The target was a STAS domain-containing protein from Rhodospirillales.

Target sequence: MKYALKTTGNAAQLSLSGPLTFAEAPTFPKILAELDASKSMNNLEIQLGDLTFIDSTGMSLFVHIYDASQNRNLKVSVLGASGPVASALERAAFKTLFEFK

Starting minibinder sequence: NNYSKPWVRWLIKLGQKLMRHLMRVFGLSPDEALEYILNIGGRPETDPEAVAVLKEVRDRVKAQQ

Co-folded model of the target and the binder:
Amino acid sequence: MKYALKTTGNAAQLSLSGPLTFAEAPTFPKILAELDASKSMNNLEIQLGDLTFIDSTGMSLFVHIYDASQNRNLKVSVLGASGPVASALERAAFKTLFEFK
Amino acid sequence: NNYSKPWVRWLIKLGQKLMRHLMRVFGLSPDEALEYILNIGGRPETDPEAVAVLKEVRDRVKAQQ
Repeated sequence: MKYALKTTGNAAQLSLSGPLTFAEAPTFPKILAELDASKSMNNLEIQLGDLTFIDSTGMSLFVHIYDASQNRNLKVSVLGASGPVASALERAAFKTLFEFK
Repeated sequence: NNYSKPWVRWLIKLGQKLMRHLMRVFGLSPDEALEYILNIGGRPETDPEAVAVLKEVRDRVKAQQ
């Protein structure tokens, strides 16, 4: 799994590629710390176009991001999900949490 | 190393958030949510450590009810 956080002004994009599973859980604290360090951010797009698989561990990361966004002025949207990843996010009812683009 | 698992405790906390979300949206018990989560990626979870984490998540959610 690879990730990149790109910040421009008050907007940020988190791009995730490859598998996002239990094996990747050790990287989650670093990802979250980088998001927390973006203090002026009021819009976050999570780009999933290159994500190949997600399990419950990966989904728990997104639920945490949603929960954190509710404690600050931050809008979170998800884009690019397809195939098995899109189906998994539907099973998780993420459309109740995030705007999908 | 004895810190090979510090992220496991943190992951259990994240998993509780996911489980409570699913319980709320689908009207599931913790036991039903565990079964749902084990297959949520589109295939059964088979990693024994991942399964153990999810069972601990279920147990902690049950204890909080």

The effect of each mutation was inferred from a modelled interface, so structures and outcomes alike were computed rather than measured.

In step 1, Tyr36Leu and Arg43Pro were made in the binder, and predicted binding was about unchanged from the starting design, which remained the baseline. Tyr36, in helix 2, had lain against target Arg91 and hydrogen-bonded to its backbone, whereas leucine made no consistent contact. In the following loop, proline met target Phe53 as arginine had. Neither original side chain appeared essential.

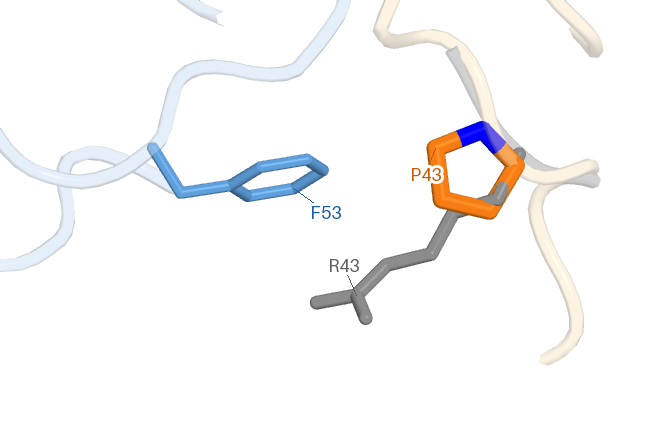
Arg43Pro beside target Phe53, with the old side chain in gray, the new one in orange and target residues in blue. The close-ups each come from a single predicted structure, whose polar contacts are dashed; only those that persist from model to model count as bonds in the text.

In step 2, His21Asn with Gly41Gln yielded a binder predicted to grip the target less firmly than the baseline. Asn21, in helix 1, still touched target Leu97 but lacked the histidine's hydrogen bond to the backbone of target Ala92. Loop residue 41 exchanged its backbone hydrogen bond to target Arg91 for contacts with Phe53 and Asp55, and binder Val25 reached target Ala93 and Thr96. Either lost bond may have outweighed these additions, and the pair was dropped.

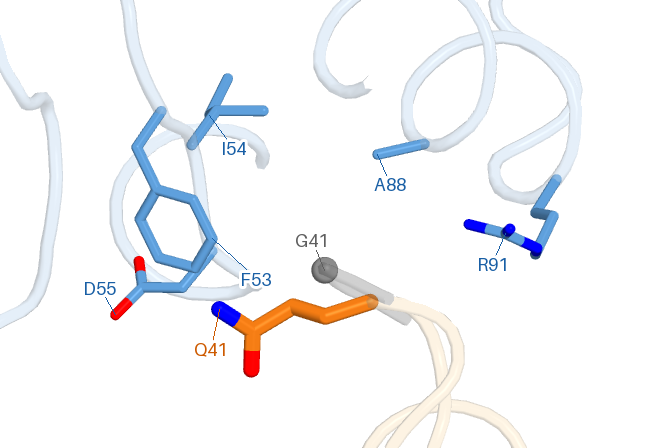
Gly41Gln with target Phe53, Ile54, Asp55, Ala88 and Arg91.

Step 3 compared the baseline with the Glu49Lys variant, and neither was clearly the better predicted binder. Both side chains rested on target Phe22 from helix 3, suggesting that charge mattered little to this contact. Glu49 was kept.

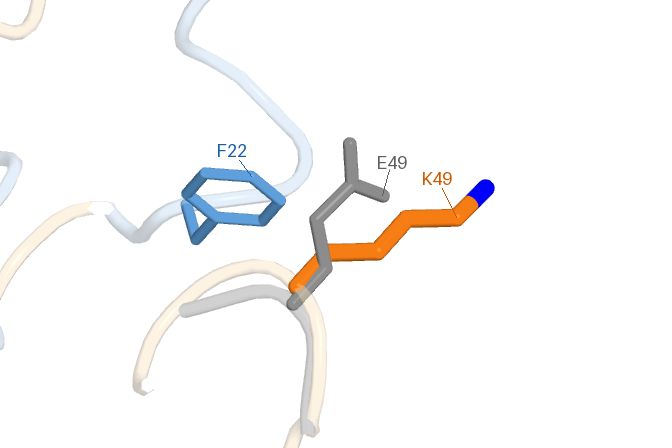
Glu49Lys beside target Phe22.

In step 4, the binder carrying Trp7Tyr roughly matched the baseline in modelled binding and was not adopted. The smaller ring in helix 1 retained target Ala25 and Pro26 but no longer reached Phe22, while binder Leu11 lost target Thr57. The full reach of tryptophan therefore seemed dispensable.

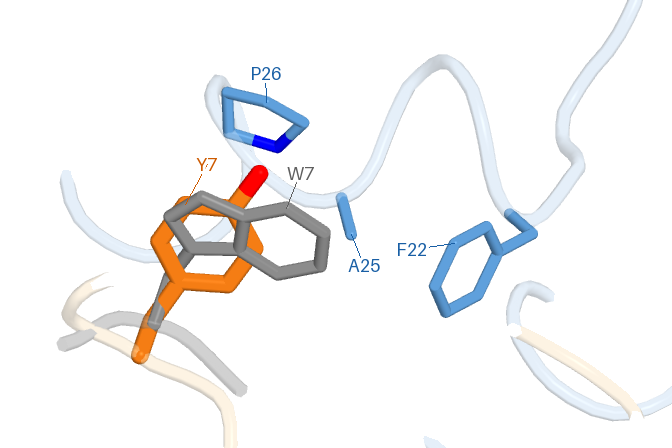
Trp7Tyr with target Phe22, Ala25 and Pro26.

In step 5, Trp10Phe was predicted to enhance affinity, and this variant became the baseline. Tryptophan in helix 1 had lain against target Pro29 and Leu32, whereas phenylalanine leaned mainly on Leu32. A compact, wholly nonpolar ring may have fitted this hydrophobic patch more comfortably, although the contacts alone did not explain the gain.

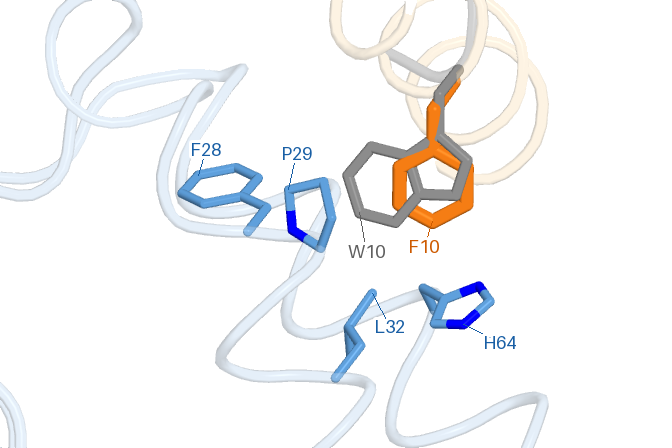
Trp10Phe with target Phe28, Pro29, Leu32 and His64.

With Asn39Tyr and Leu54Thr in step 6, predicted affinity probably stayed level, and the baseline was retained. Position 39, in helix 2, only grazed target Arg91 with either side chain. Leu54, in helix 3, had brushed target Ser56, and threonine had no lasting contact. Both positions appeared peripheral to the interface.

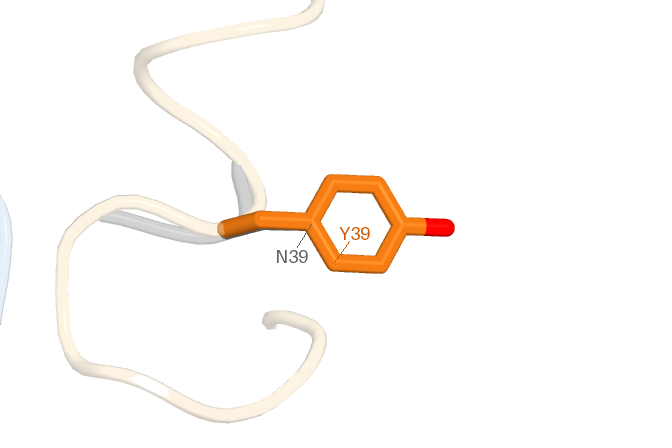
Asn39Tyr, with no target residue near enough to be drawn.

Step 7 introduced Ile37Met and Glu45Ile, and the computed outcome was an improvement in binding. Ile37, in helix 2, had scarcely reached target Ser56, but Met37 settled against it and formed a hydrogen bond through its own backbone. Loop residue Glu45 had placed a negative charge near target Asp55, and isoleucine contacted that residue without the like-charge pairing. Closer packing, relief of repulsion or both could have been responsible. The two mutations entered the baseline together.

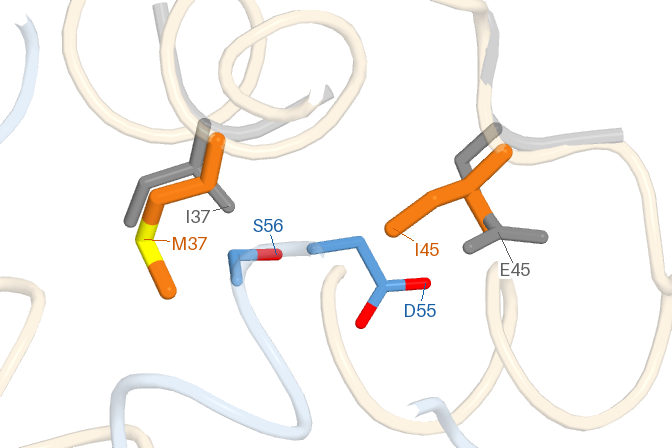
Glu45Ile and Ile37Met with target Asp55 and Ser56.

In step 8, Leu18Phe with Tyr36Leu gave a binder expected to hold the target about as firmly as the baseline. Phe18, in helix 1, kept the leucine's contacts with target Ser56, Met59, Ser60 and Val63 and added Ala92 and Phe94. Leu36 again lost hold of target Arg91. There was apparently room for a larger hydrophobic residue at position 18, but the pair offered no net advantage and was set aside.

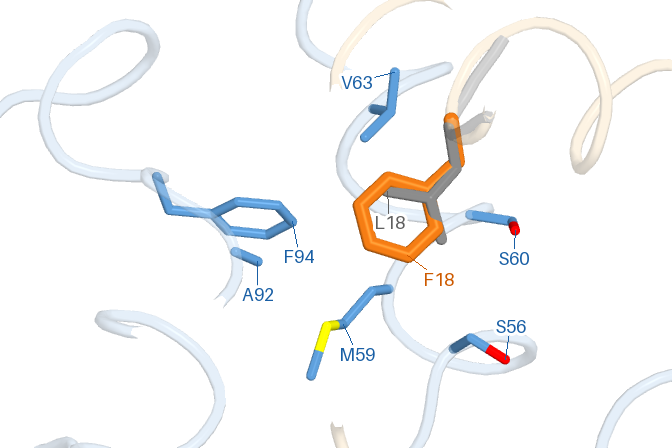
Leu18Phe with target Ser56, Met59, Ser60, Val63, Ala92 and Phe94.

Between the baseline and the Arg43Val variant of step 9, the prediction favored neither, so arginine stayed. Valine met target Phe53 from the loop just as arginine did. As with proline earlier, a small nonpolar side chain seemed sufficient there, with no need for a positive charge.

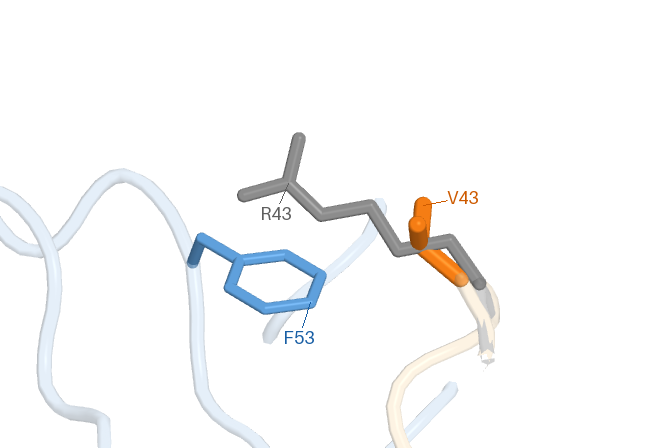
Arg43Val beside target Phe53.

In step 10, a binder bearing His21Tyr and Arg43Pro was on a par with the baseline in predicted binding and was not carried forward. Tyr21 preserved the hydrogen bond to the target Ala92 backbone and the contact with Leu97. It also touched target Phe94 and hydrogen-bonded to Thr96 and the Ala93 backbone, while binder Pro43 stayed on target Phe53. Elsewhere, binder Phe26 reached target Ala92 and binder Gly41 made a backbone hydrogen bond to target Arg91, but binder Lys17, Leu22 and Tyr36 lost packing against target Asp67, Ala92 and Arg91, respectively. The gains and losses may have cancelled.

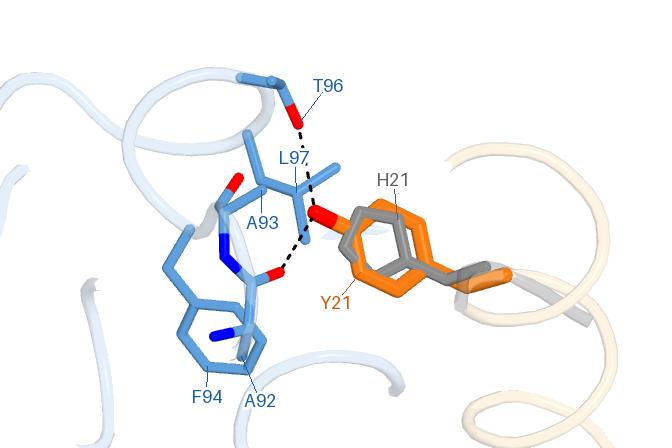
His21Tyr with target Ala92, Ala93, Phe94, Thr96 and Leu97.

In step 11, Phe10Arg and Phe26Pro together were predicted to reduce affinity and were discarded. In the baseline, Phe10 lay against target Pro29, Leu32 and His64, whereas arginine only skimmed the latter two. Pro26 gave up the contact with target Ala93, which binder Val25 picked up. A charge beside a hydrophobic patch and a proline within helix 1 were both plausible liabilities, but their effects could not be separated.

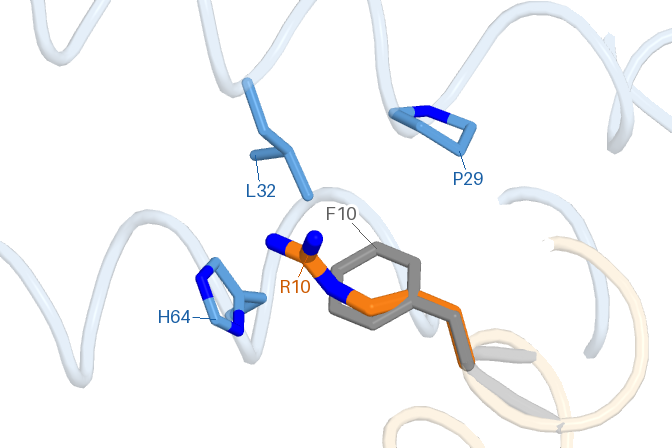
Phe10Arg with target Pro29, Leu32 and His64.

With Gly41His and Gly42Val in step 12, modelled affinity probably fell below the baseline, and both loop glycines were kept. Gly41 had lightly touched target Phe53, Ile54, Asp55, Ala88 and Arg91. Histidine pressed on Phe53 and Asp55 and hydrogen-bonded to the target Ser56 backbone. Residue 42 went from grazing target Arg91 to resting on Pro84, while binder Ile40 lost target Ser56. Despite the new contacts, the side chains may have disturbed a loop shape that relied on glycine's small size and flexibility.

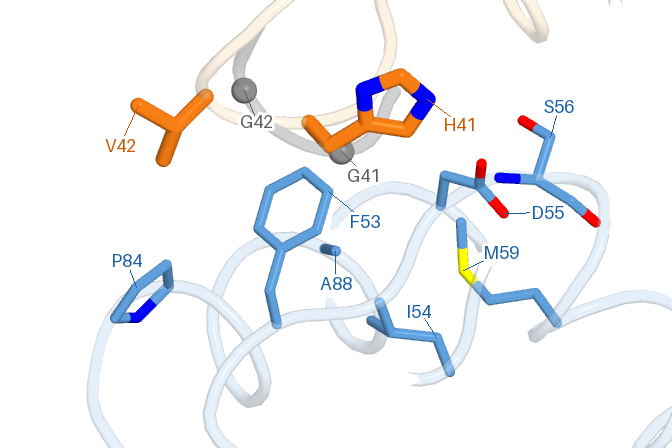
Gly41His and Gly42Val with target Phe53, Ile54, Asp55, Ser56, Met59, Pro84 and Ala88.

Step 13 introduced Leu11Val and Arg43Lys, with essentially no change in predicted binding. Leu11, in helix 1, had nestled against target Phe22, Ala25, Phe28 and Thr57, which the shorter valine hardly reached, and binder Phe10 lost target His64. Lys43 maintained the contact with target Phe53. The contacts did not reveal why the looser packing was tolerated, and the baseline stood.

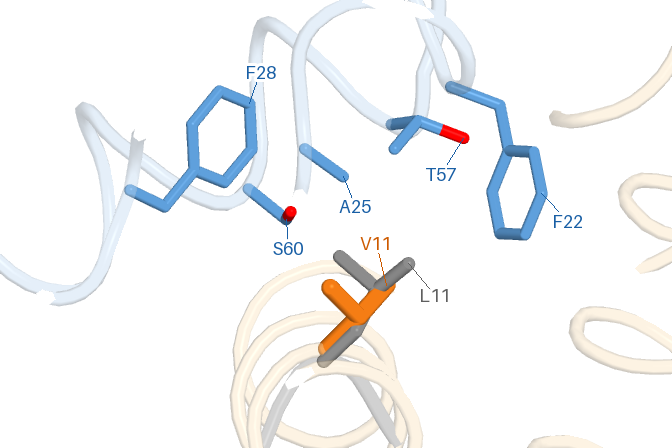
Leu11Val with target Phe22, Ala25, Phe28, Thr57 and Ser60.

In step 14, Tyr36Phe with Glu49His produced a binder predicted to grip about as firmly as the baseline, which was retained. Lacking the hydroxyl, Phe36 lost the hydrogen bond to the target Arg91 backbone and made only glancing contact, again suggesting that this bond was expendable. His49 remained on target Phe22, and binder Leu18 gained target Phe94.

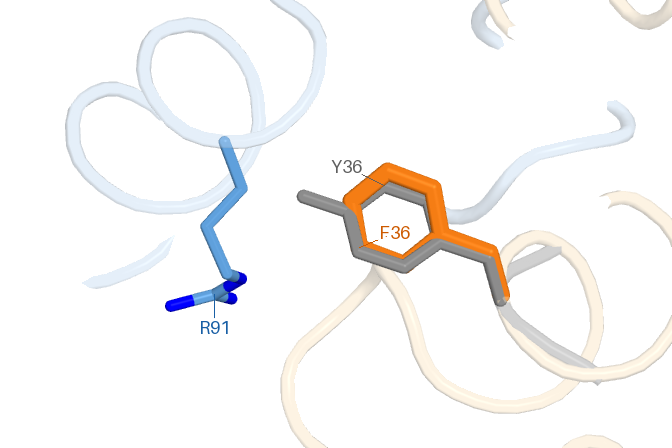
Tyr36Phe beside target Arg91.

Step 15 set the baseline against a variant with Trp7Met and Leu14Phe, and the better predicted binder was the variant, which became the baseline. In helix 1, Phe14 kept target Ser60 and His64 and extended to the hydrophobic Leu32 and Leu61. Met7 retained target Ala25 and Pro29 but released Phe22 and Pro26. Binder Asn1 and Tyr3 now met target Phe22, with Tyr3 also hydrogen-bonding to its backbone, while binder Phe10 and Leu11 lost target His64 and Thr57, respectively. Fuller packing at position 14 and engagement of the binder's N-terminus may both have helped, although neither mutation was tested alone.

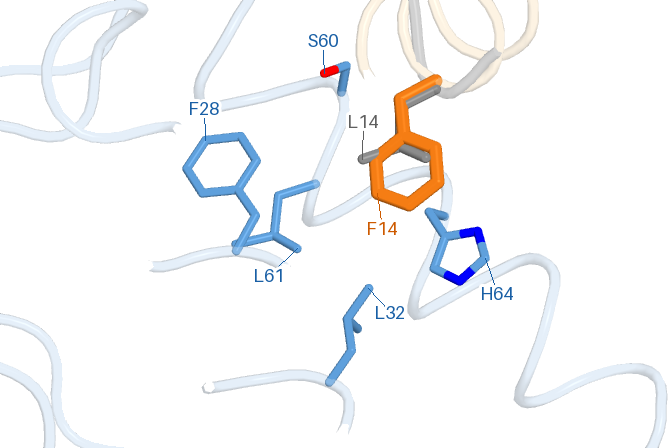
Leu14Phe with target Phe28, Leu32, Ser60, Leu61 and His64.

In step 16, His21Ile was predicted to weaken affinity and was not kept. Isoleucine still touched target Leu97, but its side chain could not hydrogen-bond to the target Ala92 backbone. Binder Phe10 gained target Ser60 and His64, and binder Phe14 gained target Val63, while the N-terminus lost contacts with target Phe22, Ala23 and Ala25. The Ala92 bond plausibly mattered, since the asparagine and isoleucine variants lacked it and fared worse, whereas the tyrosine variant retained it and held level.

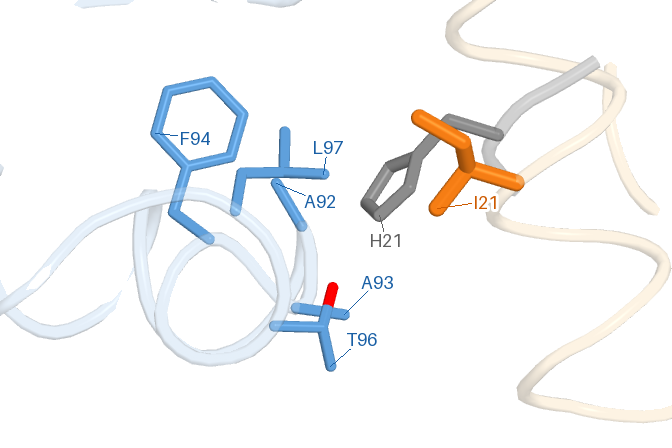
His21Ile with target Ala92, Ala93, Phe94, Thr96 and Leu97.

The best design overall came from step 15 and carried Trp7Met, Trp10Phe, Leu14Phe, Ile37Met and Glu45Ile. It ranked far above the start in predicted binding, and its interface was modelled with confidence.

Final sequence: NNYSKPMVRFLIKFGQKLMRHLMRVFGLSPDEALEYMLNIGGRPITDPEAVAVLKEVRDRVKAQQ

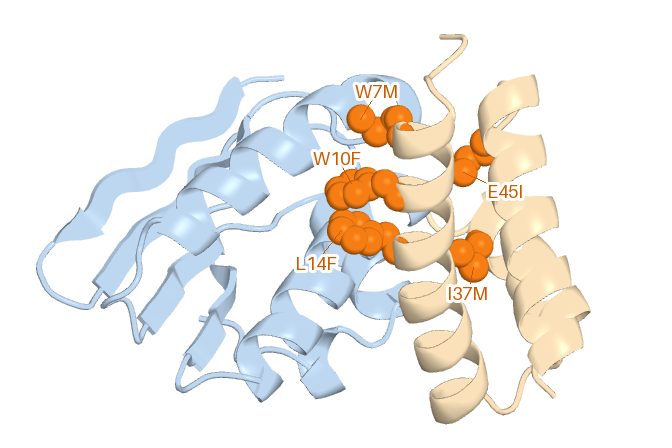
The final complex, with the target in pale blue, the binder in pale orange and side chains that differ from the start as orange spheres.

Overall, the predictions favored a hydrophobic face on binder helix 1. Phe10 and Phe14 lay around target Leu32, Met7 and Leu11 beside target Ala25, and Leu18 against target Met59 and Val63, although only Phe10 was shown to help on its own. Polar contacts accompanied this face: binder Lys17, never varied, formed a salt bridge with target Asp67, and position 21 did best with histidine or tyrosine, which could hydrogen-bond to the target Ala92 backbone. Near target Ser56 and Asp55, the preferred combination was methionine at binder position 37 and uncharged isoleucine at 45, with glycines left at 41 and 42. Binder positions 36, 39, 43, 49 and 54 tolerated the replacements tried. The predictions argued against isoleucine at 21 and, on the evidence of paired mutations only, against asparagine at 21, arginine at 10, proline at 26, bulk in place of the loop glycines and a negative charge beside target Asp55.